# Substitutions in a minibinder against a DUF306 protein

The target is a DUF306 domain-containing protein from Hydrogenimonas.

Target sequence: MIFSLLFGALFFAGCAGTSGPLPVSHTGLCSDRLYGVKWKVVMIDNDTVSLKRAPFVTFSADGKIGGFGGCNSFFGEASVTETAIDFIKIGSTRRFCSGERGVVERRLFSVLKGTKWWQFDEDDNLVIFDDEHRIVLVKSGR

Starting binder: SDDDIFEYLKEILSEKHAKEALKLVQKIVKQANKGNKKKMQKYFKKLKKVVKGKLKKKEKKDQADMFLDNMEDFVEDVLDD

Structure prediction before any mutation:
């Protein structure tokens, strides 16, 4: 039961994952795999995200981030190391959305604050987490 | 917030053009909240012209493109509603 073992053993933060040889980025940094990708949010704190238009996060090598929270677009700054992402600030558009879209967006934005650990899981999904929160993101469209 | 968006825009545009761009973002969101899809798209076209036409430095192009791509995703979501 591979799934059960994942509960009992904390993964070390950083560039884990993949079933083959460790991926080699252009600069040799695992964090290079974050950049230029739309990371679709599929899970927040064990709740599956099932919005018609999925939230996503994009990281840029210049320390900028952006994306879609479920209702609004957002723009900001994050500092990325080989083990952590420090979400410095995020601004968003102010469209009103009721219901699940609004709830999901507020939950996502609460996770995109402060310092988080990150890693790739066994399926090369991006996992961003701290002691209280966890989000799972998948590559979008490719 | 609007202040956070304005600070983001000042990194890619002069203060004058960042104010102009912020007003266009505010108009886009206002028309989106009213359901005025055509007016929203009109303001988005203007926003693209300002951001692309008044970029303060060439090395800011990627940041400007990301901003516009994210605004386009917002516009597309509203149109699909």
């Amino acid at each position: 039961m591979i799934f059960s073992l994942l509960f009992g053993a904390l993964f070390f933060a950083g560039c884990a994952g993949t079933s083959g040889p460790l991926p080699v980025s252009h600069t040799g940094l695992c964090s290079d795999r974050l950049y230029g990708v739309k990371w679709k949010v599929v899970m927040i704190d064990n709740d599956t995200v099932s919005l018609k238009r999925a939230p996503f996060v994009t990281f840029s090598a210049d320390g900028k981030i952006g994306g879609f929270g479920g209702c609004n677009s957002f723009f900001g700054e994050a500092s990325v190391t080989e083990t952590a992402i420090d979400f410095i600030k995020i601004g968003s558009t102010r469209r009103f959305c009721s219901g699940e879209r609004g709830v999901v967006e507020r939950r996502l934005f609460s996770v995109l604050k402060g310092t988080k650990w990150w890693q790739f899981d066994e399926d090369d999904n991006l996992v961003i987490f701290d002691d209280e929160h966890r989000i799972v993101l998948v590559k979008s469209g490719r | 917030s609007d202040d956070d968006i304005f600070e983001y825009l000042k990194e890619i545009l002069s203060e004058k053009h960042a104010k102009e761009a912020l007003k266009l973002v505010q108009k886009i969101v206002k028309q989106a909240n009213k359901g005025n899809k055509k007016k929203m798209q009109k303001y988005f076209k203007k926003l693209k012209k300002v951001v692309k036409g008044k970029l303060k430095k060439k090395e800011k192009k990627d940041q400007a493109d990301m901003f516009l791509d994210n605004m386009e995703d917002f516009v597309e979501d509203v149109l699909d509603d």

All structures and binding effects here are computed, and none is measured in the laboratory.

## Round 1

The N70H+F74Y mutant should bind the target far less avidly than the starting binder, which remains the parent sequence. On binder helix 4, H70 keeps the asparagine's contacts, adds target F56 and G67, and hydrogen-bonds to target T58. Y74 touches target N72, T93 and R95, as F74 does. These contacts do not explain the loss.

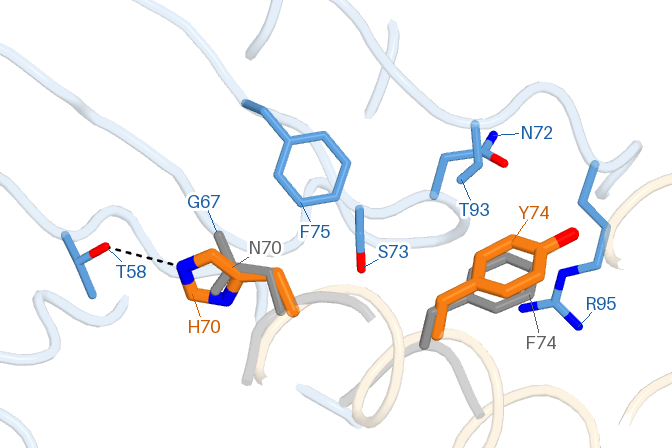
N70H+F74Y near target T58, S73 and R95, with old side chains gray, new ones orange and target residues blue. These views use one predicted model apiece and draw its polar contacts as dashes; the description keeps to bonds found in a majority of the models.

## Round 2

Model output for D4N+Q63L: improved binding to the target. On binder helix 1, N4 retains target G91 and gains packing and a backbone hydrogen bond with target I90. On helix 4, L63 rests against target D62 as well as K64. Leucine may suit the lysine's hydrocarbon stem, although neither substitution is tested alone. Both enter the parent sequence.

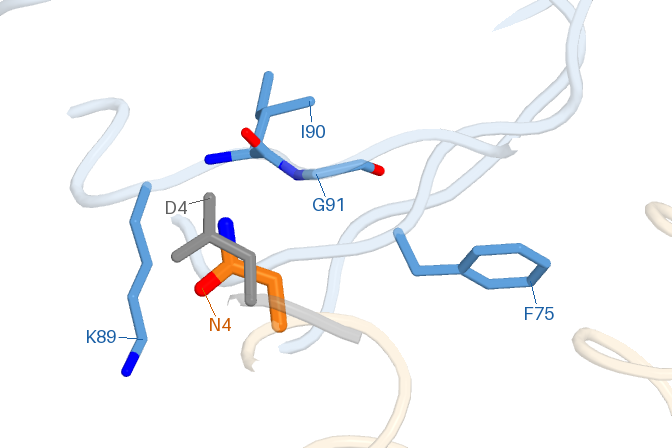
D4N beside target K89, I90 and G91.

## Round 3

Introducing V29I+F74H+E76Q into the binder sharply decreases its predicted affinity. On helix 2, I29 exchanges target R94 for R95, while Q76 on helix 4 settles against target R53. H74 forms new hydrogen bonds to target S73 and T93, which may not repay the cost of removing a polar ring from water. The parent sequence stands.

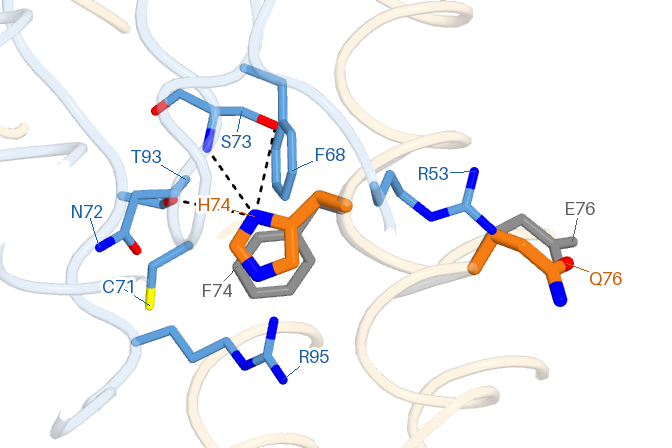
F74H+E76Q with target R53, S73 and T93.

## Round 4

E11W+D77Y yields a binder expected to grip the target much less firmly than the parent sequence, and is discarded. W11 on helix 1 simply keeps the contact with target K64. On helix 4, D77 forms salt bridges with target R53, R95 and R101, whereas Y77 offers only packing. Removing a negative charge from this arginine cluster is the likely cost.

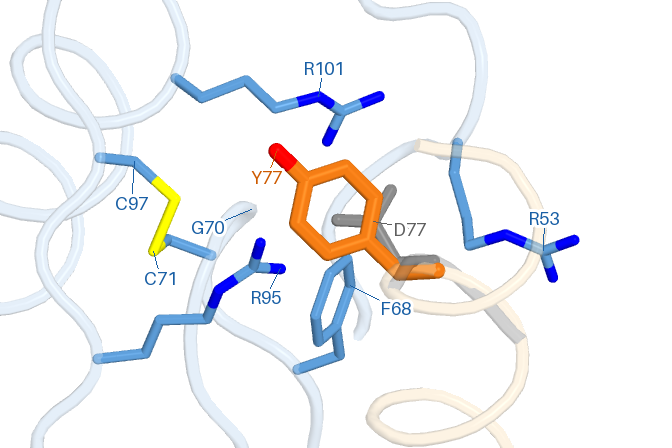
D77Y among target R53, R95 and R101.

## Round 5

Annotation for the binder: D69E+F74E is predicted to make it bind worse. On helix 4, E69 gains salt bridges to target K38 and R142. E74 pairs with target R95 and hydrogen-bonds to S73 and T93, but binder N70 loses its backbone bond to target S73. Partly burying a carboxylate may cost more than the new pairs return. Neither substitution is kept.

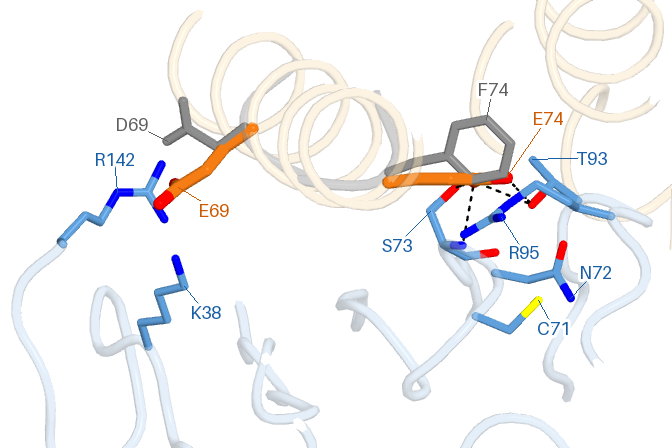
D69E+F74E with target K38, S73, R95 and R142.

## Round 6

With Y8F+D73E, predicted binding improves, and both join the parent sequence. F8 on helix 1 still lies against target K64 and F75, now without a hydroxyl. On helix 4, the longer E73 moves its salt bridge from target K38 to R53 and adds packing against target F68. Either the greater reach or the less polar ring could be responsible.

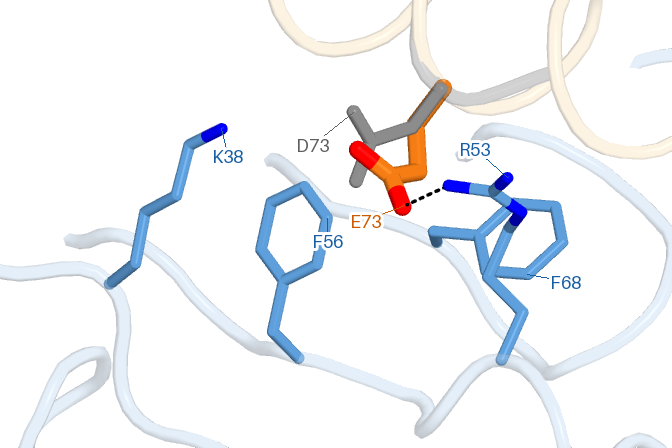
D73E near target K38, R53, F56 and F68.

## Round 7

The F8Q+E11D mutant should bind less avidly than the parent sequence, and is dropped. Binder Q8 keeps target F75 but loses K64, while D11 gains a salt bridge to that lysine. The ion pair may be too little to make up for losing an aromatic ring.

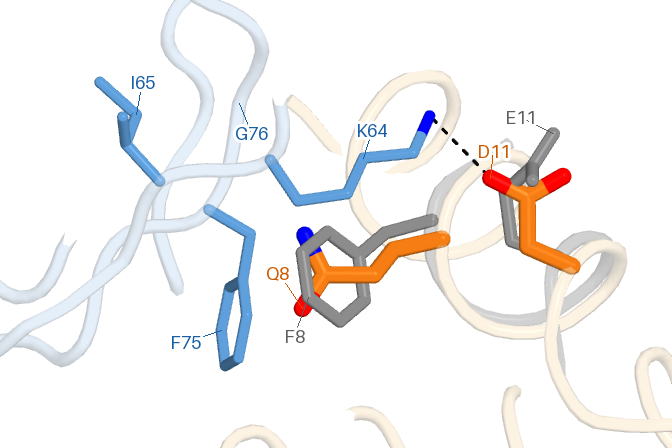
F8Q+E11D beside target K64 and F75.

## Round 8

Model output for N4F+F8P+N33I: severely impaired binding. Binder F4 loses the hydrogen bond to target I90, and I33 on helix 2 loses those to the backbone of target R94 and F96. P8 no longer reaches target K64, and proline probably strains helix 1. Any of the three could contribute, and none is retained.

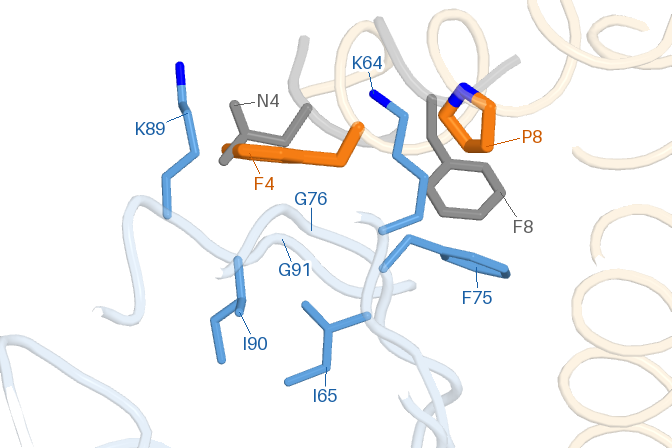
N4F+F8P with target K64, F75 and I90.

## Round 9

Introducing I5F+E11Q+D81E decreases the computed affinity, so the parent sequence stays. F5 on helix 1 trades target S92 for F75. Q11 still touches target K64, and the terminal E81 preserves salt bridges to target R95 and R101. Binder N4 loses target G91 and binder N33 loses its bond to target R94, perhaps because the bulkier ring shifts the fit.

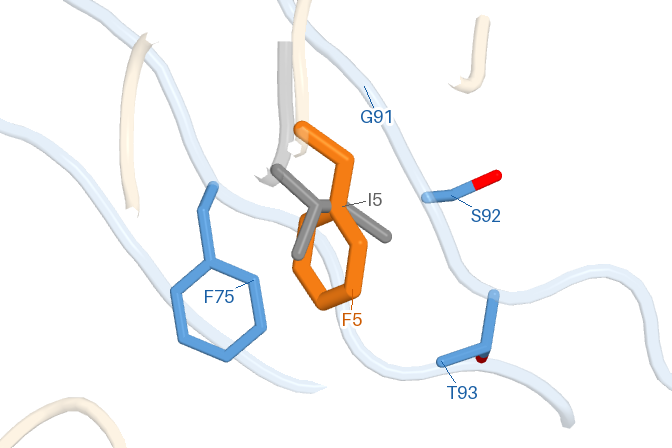
I5F near target F75, S92 and T93.

## Round 10

K60E+M71Q yields a binder modelled to grip far less firmly, and is set aside. On helix 4, E60 brings a negative charge close to target D62. Q71 gives up methionine's packing against target F75 and T93 for a hydrogen bond to S73, while binder N70 loses its own bond to that serine. Repulsion and lost hydrophobic contact are both plausible causes.

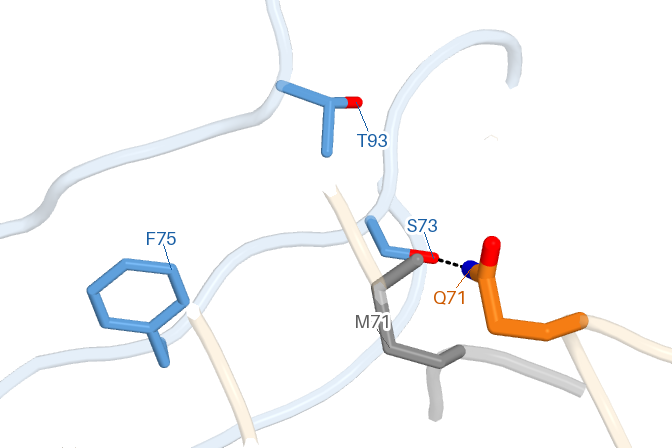
M71Q with target S73, F75 and T93.

## Round 11

Annotation for the binder: F67Y+F74L+E76D makes little difference to predicted binding. Along helix 4, Y67 stays against target F75, and D76 remains at the fringe of target R53. L74 preserves contact with target N72, T93 and R95, suggesting that this site needs a nonpolar group more than a ring. The parent sequence is unchanged.

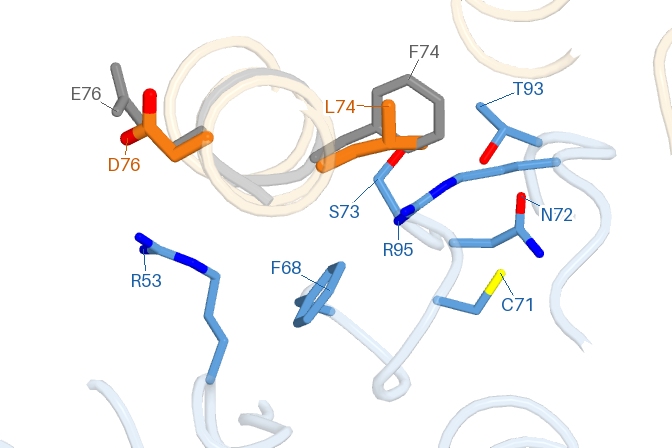
F74L+E76D near target R53, N72, T93 and R95.

## Round 12

With E11D+Q31M+N70I, modelled binding improves, and all three carry forward. Binder D11 forms a salt bridge with target K64, while position 31 on helix 2 has no lasting target contact before or after. I70 keeps target F56, G67 and F75 and its backbone bond to S73, and adds packing against target G66 and S73. A nonpolar side chain plausibly suits this patch of glycines flanked by aromatic rings.

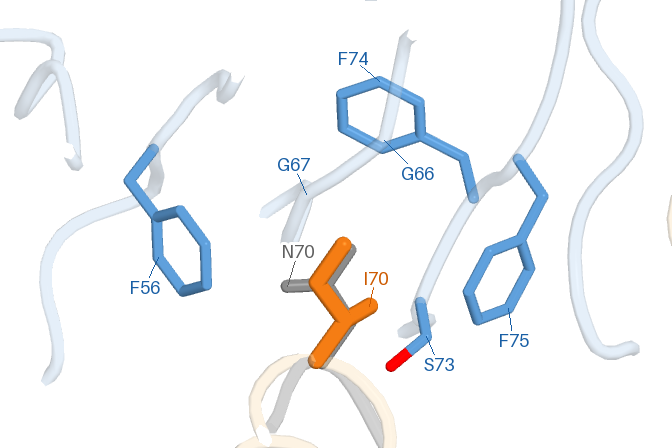
N70I against target F56, G66, G67, S73 and F75.

## Round 13

The N4Q+D81P mutant should bind about as well as the parent sequence, which is retained. Binder Q4 loses the hydrogen bond to target I90, and P81 loses the salt bridges to target R95 and R101. The binder's tail instead forms new bonds with target K52 and R53, which may compensate.

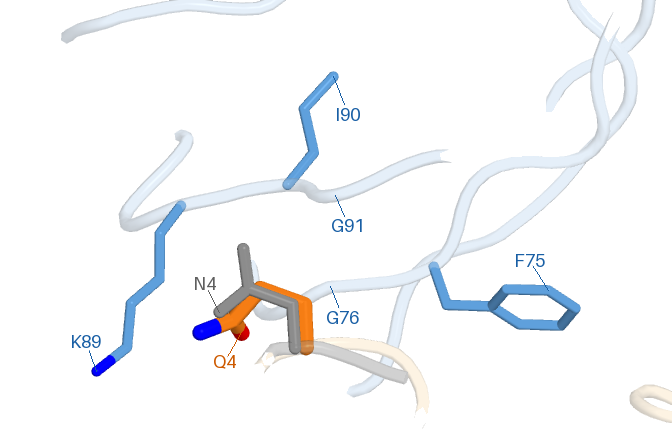
N4Q beside target K89, I90 and G91.

## Round 14

Model output for N4D+D11E: essentially unaltered binding. Both restore starting residues and keep their packing, but the hydrogen bond to target I90 and the salt bridge to target K64 disappear. This hints, without isolating them, that binder L63 and I70 matter more to the gains in rounds 2 and 12. The parent sequence keeps N4 and D11.

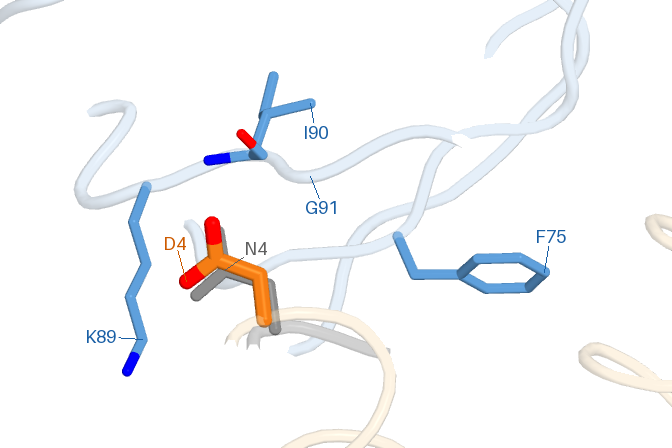
N4D with target F75, K89, I90 and G91.

## Round 15

Introducing M66I+D80N leaves the predicted affinity about the same. On helix 4, I66 holds target T58 but loses I65, and N80 gives up the salt bridge to target R53. That bridge may be dispensable because binder E73 and D77 engage the same arginine. Neither substitution is adopted.

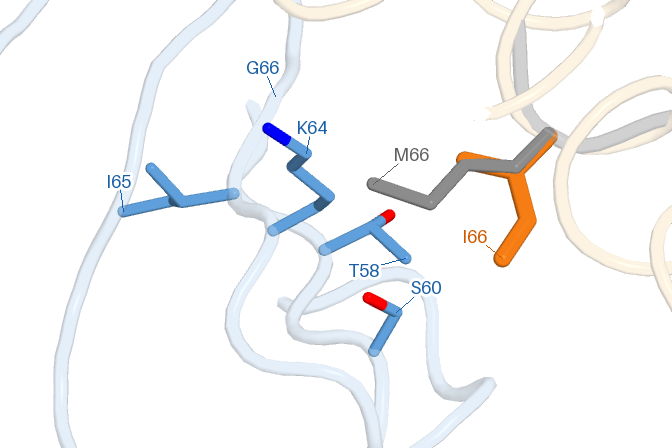
M66I near target T58, K64 and I65.

## Round 16

I5D+F8L+F74Y yields a binder expected to grip less firmly than the parent sequence, and is not kept. Binder D5 only grazes target F75, L8 loses target K64, and N33 loses its bonds to the target backbone. Y74 keeps the phenylalanine's contacts. Thinner hydrophobic packing from helix 1 may explain the drop, although the added hydroxyl could also contribute.

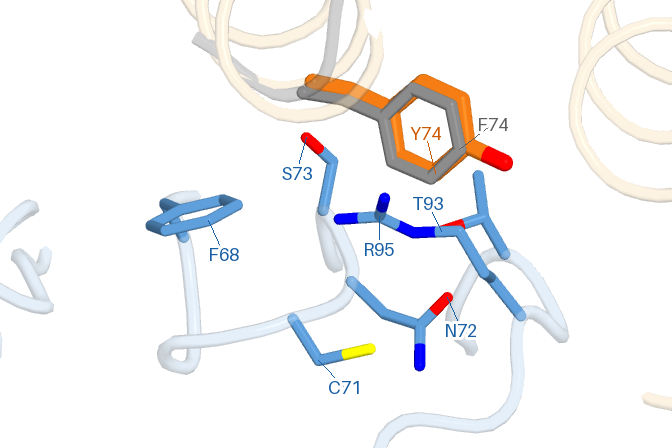
F74Y among target N72, T93 and R95.

## Final design

The best design comes from round 12 and is predicted to bind far better than the start, with a confidently modelled interface. It carries D4N+Y8F+E11D+Q31M+Q63L+N70I+D73E.

Final sequence: SDDNIFEFLKDILSEKHAKEALKLVQKIVKMANKGNKKKMQKYFKKLKKVVKGKLKKKEKKDLADMFLDIMEEFVEDVLDD

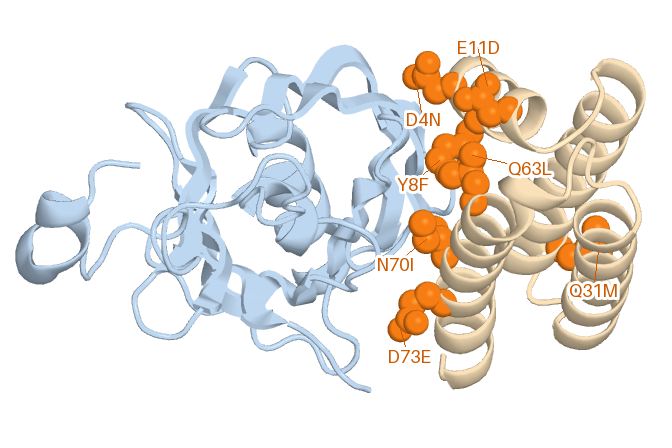
The final complex, with the target pale blue, the binder pale orange and side chains that differ from the start as orange spheres.

## What this target wants

The predictions favor nonpolar side chains over the target's strands. Binder I5, F8, F67, I70 and M71 surround target F75, and binder L63 lies against target K64. Binder position 74 appears to suit phenylalanine or leucine, since every variant with tyrosine, histidine or glutamate there fares worse.

They also favor acidic residues facing target R53, R95 and R101, especially binder D77, supported by E73. Binder N33 supplies an amide for the backbone of target R94 and F96. Binder positions 4, 11, 66, 80 and 81 tolerate some variation.

Because substitutions always come in groups, these preferences are inferences. The predictions argue against proline within helix 1, an acid beside target D62, loss of the charge at binder position 77, and trading hydrophobic packing for extra hydrogen bonds or salt bridges.